Nanobody swaps against phosphopantetheine adenylyltransferase

The surface this nanobody covers is a mostly helical patch, edged by loops, on phosphopantetheine adenylyltransferase from Sphaerochaeta. All structures and binding outcomes here are computed, and none is measured.

Target sequence: MKPSYNVAMLPGSFDPPTNGHIDIIERSAILYNKLFVVVADNVQKNCIFTAEERKHMLEQILSGHKNIEVVSYRGLVVEFARENGIGVMIRGVRALVDFGYEFELAMTNKQLNESLEVLFMPTSPKYFQLRSSAIKEMAAYGADISPMVPPLVVQMMGNRVKLLTQ

Starting nanobody: QVQLQESGGGLVQAGGSLRLSCAASGSTFSINNVTWYRQAPGKQREWVATMNNKGVASYASSVEGRFTLSRDNAKNTVYLQMNSLKPEDTAVYYCNLFRKNKNYWGQGTQVTVSS

The predicted pose of the binder on its target:
């Protein structure tokens, strides 16, 4: 399928979704006619939520945006882009320490799909420190995560973490 | 304070249907997500379906197409219509409400699907 540069994808683990993720997603949705939010279904990652649960959270949180489609995908994101005519992949940048990995992944994706443009978008400064791993740790110790994540995530994290920390 | 009561569980043959109800007091479903979970013996509690405050429903893949959420705001009640039931659907079903940073649970209703 010939790619469209008015259609973007934003892949990620989203385990859980954070206010930083939502910021990037909503800002991206303004710039493109359609945005795919792609939940990575990677069984080798140690995720606290299943890919289906993560997709569900994002669908509910983003339900007010008619040009956003949330999907889960197992496989190479460049193949998802080819199959759906996607010309742009957006990667949120929240931690520069991981930028080397993101850059290498982008170069690999470009080699596999030369018509796919990879763009990096920094998170708003107020969310720069938000990381899913830190949020999971804070929740495990009973800290209030409500300033850092959407309300549905507080709900589902509370149900999940109580079962894990007994 | 918010109180939740599930009802409508029971014993049914495979292929049959049940309609679960979740009634709430002290809150409305229109401003909080209402979520159904289920827990089979020896397994972790798993997500089944959610309806958000705008009435948008989403479902676990294992029940999509068979289960349907609906809401009656006048009665402050959410319904889970369960069709084409399978033995794998046997579990205690719980409704869950999140309000003011606190999760509320009902006591659960048993659903048993015989082959």
């Amino acid at each position: 399928m010939k790619p469209s540069y008015n259609v973007a994808m934003l892949p990620g683990s989203f385990d859980p979704p954070t206010n930083g993720h939502i910021d990037i997603i909503e800002r991206s949705a303004i710039l493109y006619n359609k945005l795919f939010v792609v939940v990575a279904d990677n069984v080798q990652k140690n995720c606290i939520f299943t890919a289906e649960e993560r997709k569900h959270m994002l669908e509910q949180i983003l339900s007010g945006h008619k040009n956003i489609e949330v999907v889960s995908y197992r496989g190479l994101v460049v193949e998802f882009a080819r199959e759906n005519g996607i010309g742009v992949m957006i990667r949120g940048v929240r931690a520069l320490v991981d930028f080397g990995y993101e850059f290498e992944l982008a170069m690999t994706n470009k080699q596999l799909n030369e018509s796919l443009e990879v763009l990096f978008m920094p998170t708003s400064p107020k969310y720069f420190q938000l990381r899913s791993s830190a949020i999971k740790e804070m929740a495990a110790y009973g800290a209030d995560i409500s300033p850092m994540v959407p309300p549905l995530v507080v709900q589902m994290m509370g149900n999940r973490v109580k079962l894990l920390t007994q | 304070q918010v109180q939740l009561q599930e009802s409508g569980g029971g014993l049914v043959q495979a292929g049959g249907s049940l309609r679960l109800s979740c009634a709430a007091s002290g809150s409305t479903f229109s401003i909080n997500n209402v979520t159904w979970y289920r827990q089979a013996p020896g397994k972790q509690r798993e997500w089944v379906a959610t309806m958000n405050n705008k009435g948008v429903a989403s479902y676990a893949s294992s029940v999509e197409g068979r289960f349907t959420l609906s809401r009656d705001n006048a009665k402050n009640t959410v319904y889970l219509q369960m069709n084409s039931l399978k033995p794998e659907d046997t579990a205690v079903y719980y409704c869950n409400l999140f309000r003011k940073n606190k999760n509320y649970w009902g006591q659960g209703t048993q659903v048993t699907v015989s082959s």

Residues are numbered sequentially along each chain, not by an antibody scheme. Each variant is compared with the baseline, the best design so far. Swaps are always in the nanobody, whose binding loops are CDR1, CDR2 and CDR3.

What does N52Y do in CDR2? The starting design has no reliable placement on the target, so N52 has no known partners. Predicted affinity falls. The tyrosine variant cannot be placed either, leaving no contacts to explain the result.

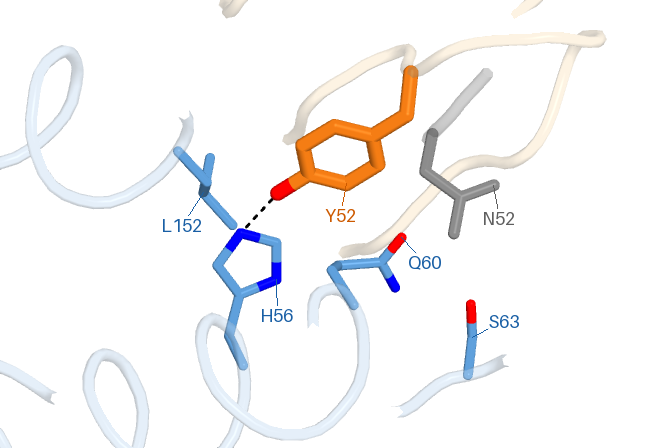
N52Y is shown with target H56, Q60, S63 and L152, with the old side chain gray, the new one orange and target residues blue. These views use one predicted model apiece and draw its polar contacts as dashes; a bond that most other predictions lack is treated as absent in the text.

How does L97K fare in CDR3, where the leucine's contacts are likewise unknown? Predicted affinity drops, and the binding position stays uncertain. A charged lysine may be a poor substitute for a hydrophobic side chain here.

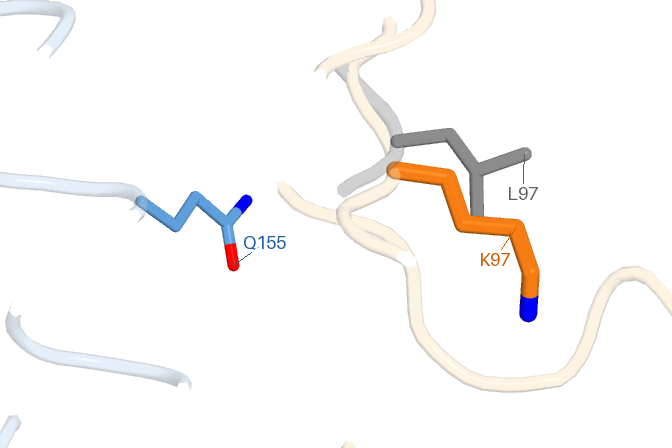
L97K is shown with target Q155.

What about N52T, which gives the still unplaced asparagine a shorter, branched replacement? This lowers predicted affinity, and no dependable pose appears. With both a larger and a smaller residue losing, asparagine's particular shape may matter.

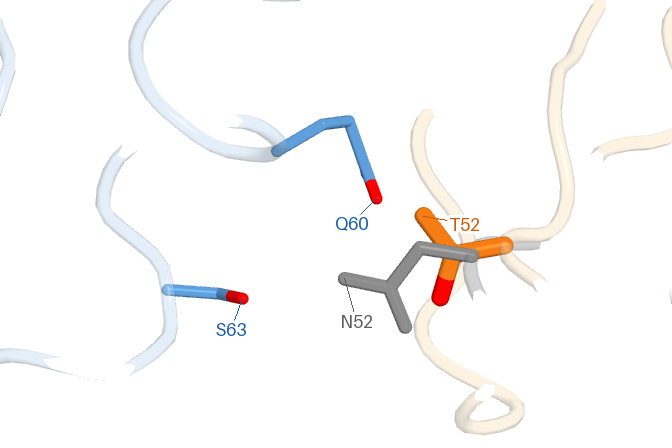
N52T is shown with target Q60 and S63.

What happens with N103K, which adds a positive charge at a CDR3 position with no established contacts? Predicted affinity falls. The complex remains unresolved, so the cause is unclear.

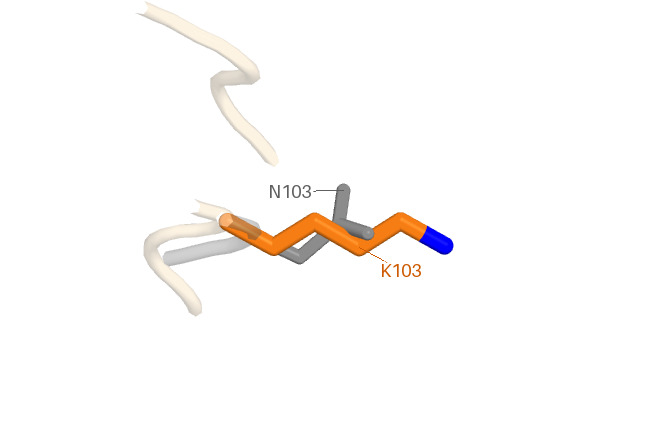
N103K is shown with the old binder laid onto the new pose and no target residue close enough to draw.

Does N103R, which offers more hydrogen-bond donors at that same unplaced position, behave differently? Predicted affinity declines here too. Again there is no trustworthy pose, and neither long, positive side chain helps.

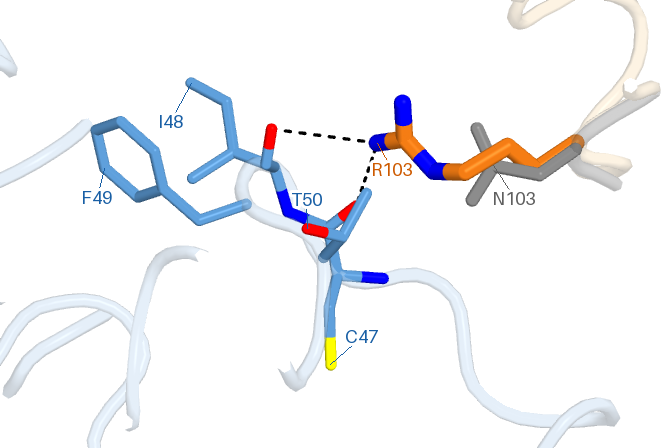
N103R is shown with target C47, I48, F49 and T50, with the old binder laid onto the new pose.

And N103F, which trades the same asparagine for an uncharged ring? The result is a fall in predicted affinity, with placement still in doubt. Charge alone cannot explain all three losses, but each replacement is bulkier than asparagine and lacks its amide.

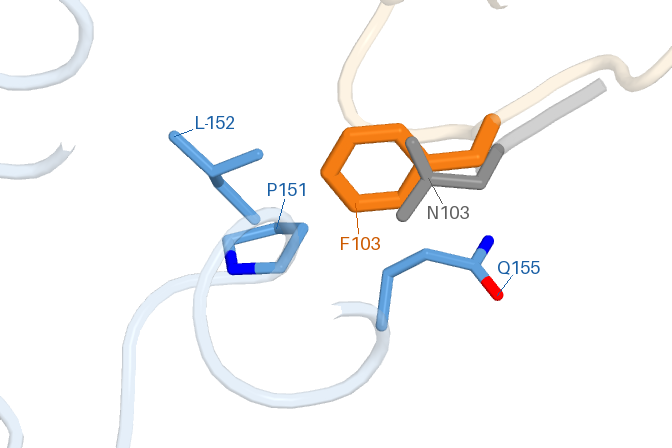
N103F is shown with target P151, L152 and Q155, with the old binder laid onto the new pose.

What comes of F98L, which replaces a CDR3 phenylalanine of unknown contacts with a smaller hydrophobic residue? Predicted affinity rises, and this variant becomes the baseline. The nanobody now has a credible pose, with L98 resting against target P151, V154 and Q155. Leucine probably fits this largely nonpolar spot better than a rigid ring does.

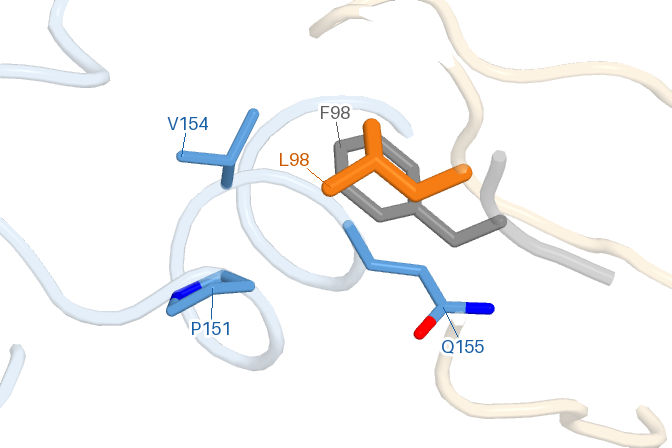
F98L is shown with target P151, V154 and Q155.

How does T50S affect CDR2, where the threonine lies against target H56 and hydrogen-bonds to it? Predicted affinity falls, and the pose becomes uncertain. Serine keeps the hydroxyl but lacks the methyl group, which may supply packing or hold the hydroxyl in position.

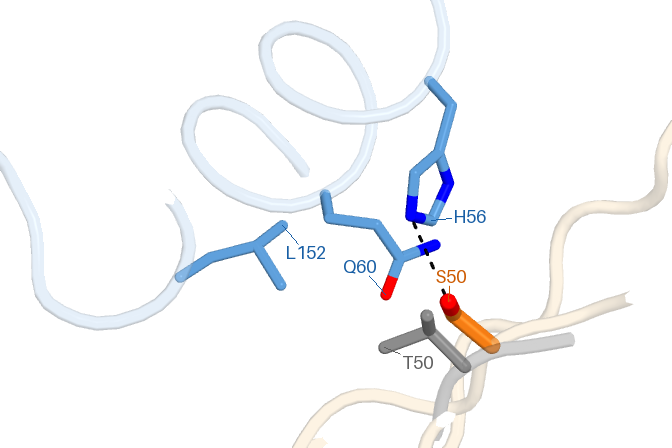
T50S is shown with target H56, Q60 and L152.

What does N52R do, now that N52 is seen touching target Q60 and hydrogen-bonding to Q60 and S63? Predicted affinity falls sharply, and the nanobody loses its defined placement. Together with tyrosine and threonine, this suggests that the site needs the reach and bonding geometry of a short amide.

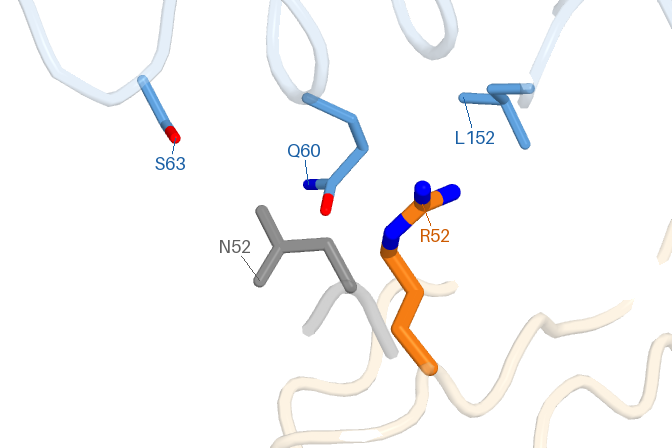
N52R is shown with target Q60, S63 and L152.

What follows from T35Y in CDR1, where the threonine hydrogen-bonds to target Q155? There is a large fall in predicted affinity. No reliable pose survives, perhaps because the ring is too big for the available space.

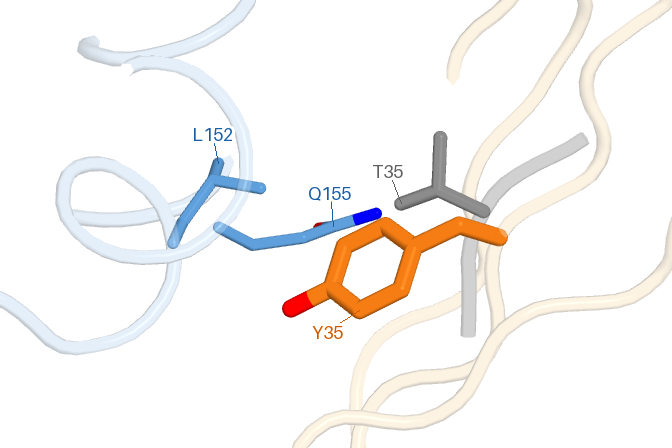
T35Y is shown with target L152 and Q155.

How about T35L, which replaces that same hydrogen bond donor to target Q155 with a nonpolar side chain? Predicted affinity rises greatly, and the swap joins F98L in the baseline. L35 nestles against target L152, Q155 and M156. Covering the leucine and methionine seems to be worth more than the lost hydrogen bond.

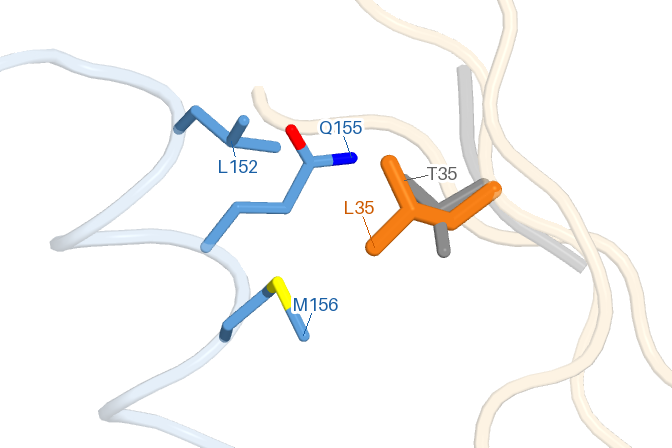
T35L is shown with target L152, Q155 and M156.

What is the effect of I31E, at a CDR1 position with no consistent contact with the target? Predicted affinity rises, so E31 is carried forward with L35 and L98. The glutamate finds no regular partner either, and the contacts do not explain the gain.

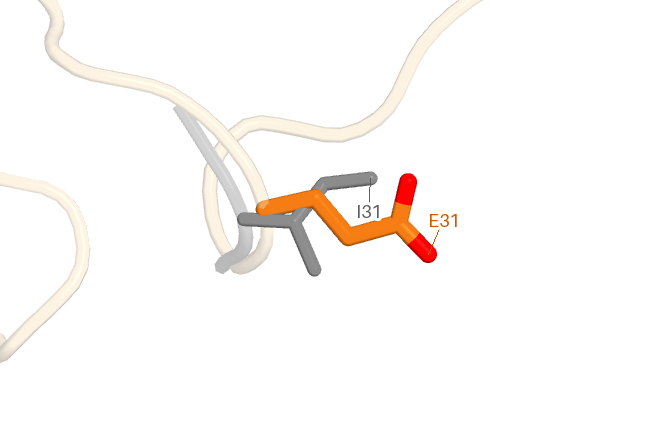
I31E is shown with no target residue close enough to draw.

What does S58T do in CDR2, where the serine hydrogen-bonds to target H56 and Q60? Predicted affinity is about the same, and the baseline keeps serine. T58 retains both bonds and adds packing against Q60, while nanobody N52 loses its bond to the Q60 backbone. The gain and loss may cancel.

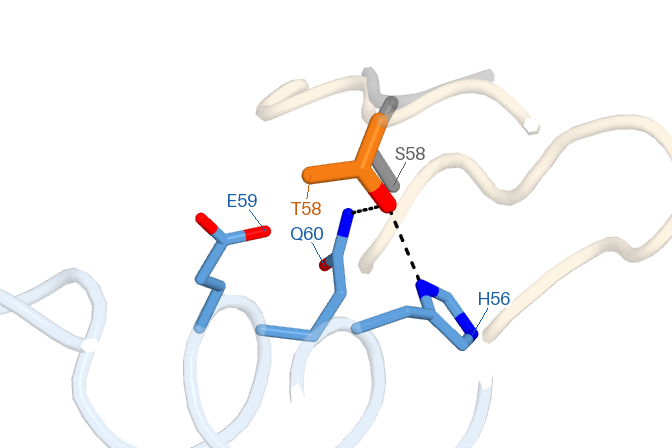
S58T is shown with target H56, E59 and Q60.

How does L35F fare, given that the leucine sits against target L152, Q155 and M156? Predicted affinity drops steeply. F35 touches the same residues, but CDR2 contacts change: nanobody T50 no longer leans on target Q60, and S58 touches Q60 without hydrogen-bonding to it. As with tyrosine, the ring is probably too bulky, and it may shift the neighboring interface.

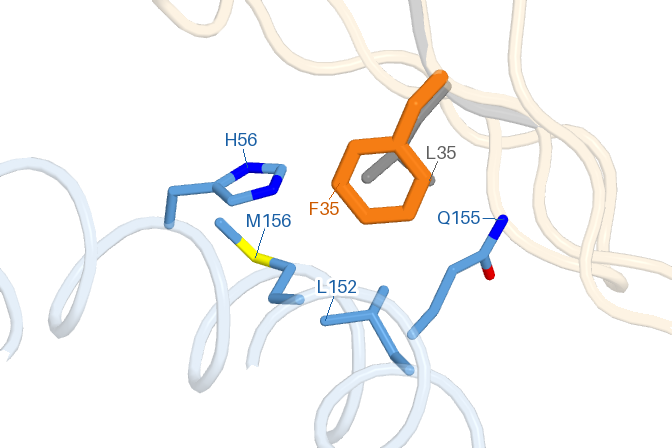
L35F is shown with target H56, L152, Q155 and M156.

What about Y59W, at a CDR2 tyrosine that only grazes target E52? Predicted affinity hardly moves, and the swap is not kept. Tryptophan makes equally marginal contact, so its larger ring apparently finds nothing more to cover.

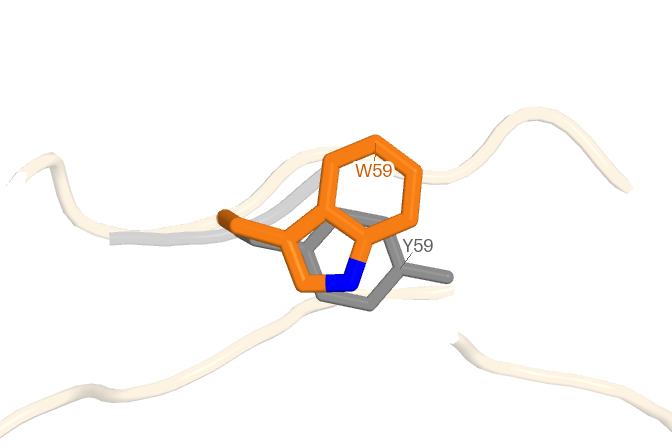
Y59W is shown with no target residue close enough to draw.

What happens with N101S in CDR3, where the asparagine both touches target S146 and hydrogen-bonds to it? Predicted affinity holds about level, and N101 stays. Serine preserves the bond without the packing, which suggests that the packing contributes little.

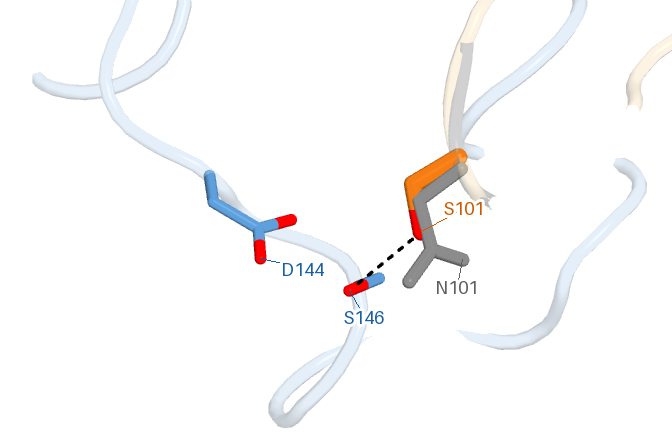
N101S is shown with target D144 and S146.

How does K54F play out, at a CDR2 lysine that brushes target S63 and G64? There is little change in predicted affinity, and lysine is retained. F54 only skims S63, while the backbone of nanobody N52 gains a hydrogen bond to target Q60. Position 54 seems too peripheral for the choice between charge and ring to matter much.

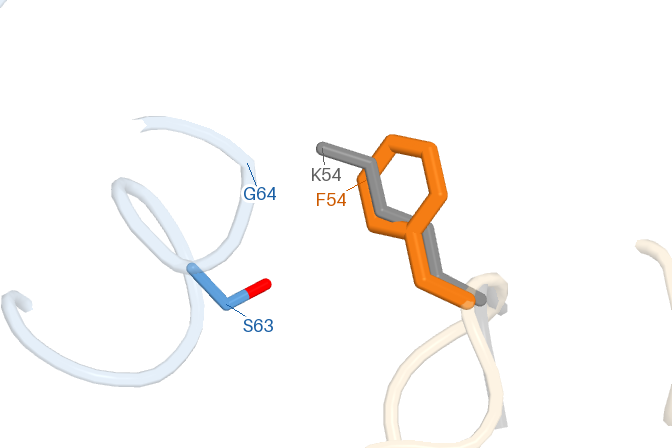
K54F is shown with target S63 and G64.

What does V34T do at a CDR1 valine that has no lasting contact with the target? Predicted affinity is essentially unchanged, and the baseline stands. Threonine is similar in shape and also stays out of the interface, which probably explains the tolerance.

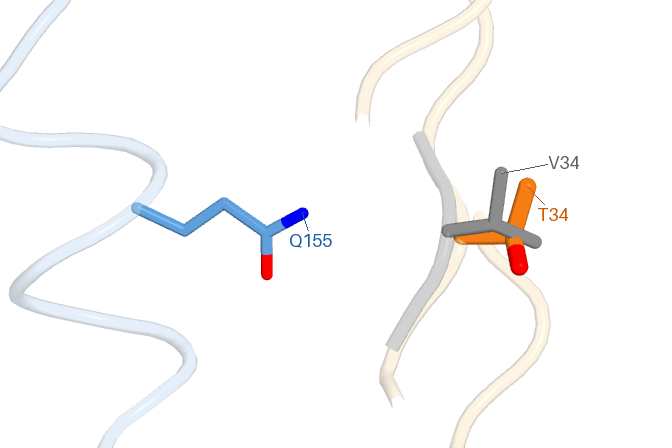
V34T is shown with target Q155.

The best design overall is I31E/T35L/F98L, with a confidently modelled interface and far higher predicted affinity than the start.

Final nanobody: QVQLQESGGGLVQAGGSLRLSCAASGSTFSENNVLWYRQAPGKQREWVATMNNKGVASYASSVEGRFTLSRDNAKNTVYLQMNSLKPEDTAVYYCNLLRKNKNYWGQGTQVTVSS

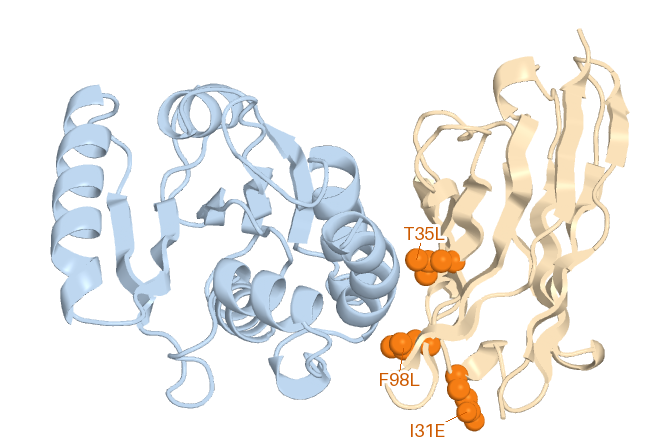
The whole final complex is shown with the target pale blue, the binder pale orange and the side chains that differ from the start as orange spheres.

On this target, the predictions favor moderately sized, nonaromatic hydrophobic side chains against the helix carrying P151 to M156. Leucine at nanobody position 35 covers target L152, Q155 and M156, and leucine at 98 covers P151, V154 and Q155. Nanobody N33, N96 and N103 surround these contacts with hydrogen bonds to target Q155.

Facing target H56, Q60 and S63, the predictions favor compact polar residues: threonine at nanobody position 50, asparagine at 52, and serine or threonine at 58. Either asparagine or serine at 101 serves target S146. The framework also contributes in the model, although no swap tests it: nanobody W47 meets target H56 and M156, Y37 and W105 meet N159, Q44 meets L163, and S61 bonds to E52.

Glutamate is favored over isoleucine at nanobody position 31 for reasons that remain unclear, while 34, 54 and 59 tolerate the swaps tried. The predictions argue against aromatic rings at 35 and 98, trimming T50 to serine, and replacing N52. They also disfavor lysine at 97 and bulkier residues at 103, though those swaps are tested only in a design with no reliable pose.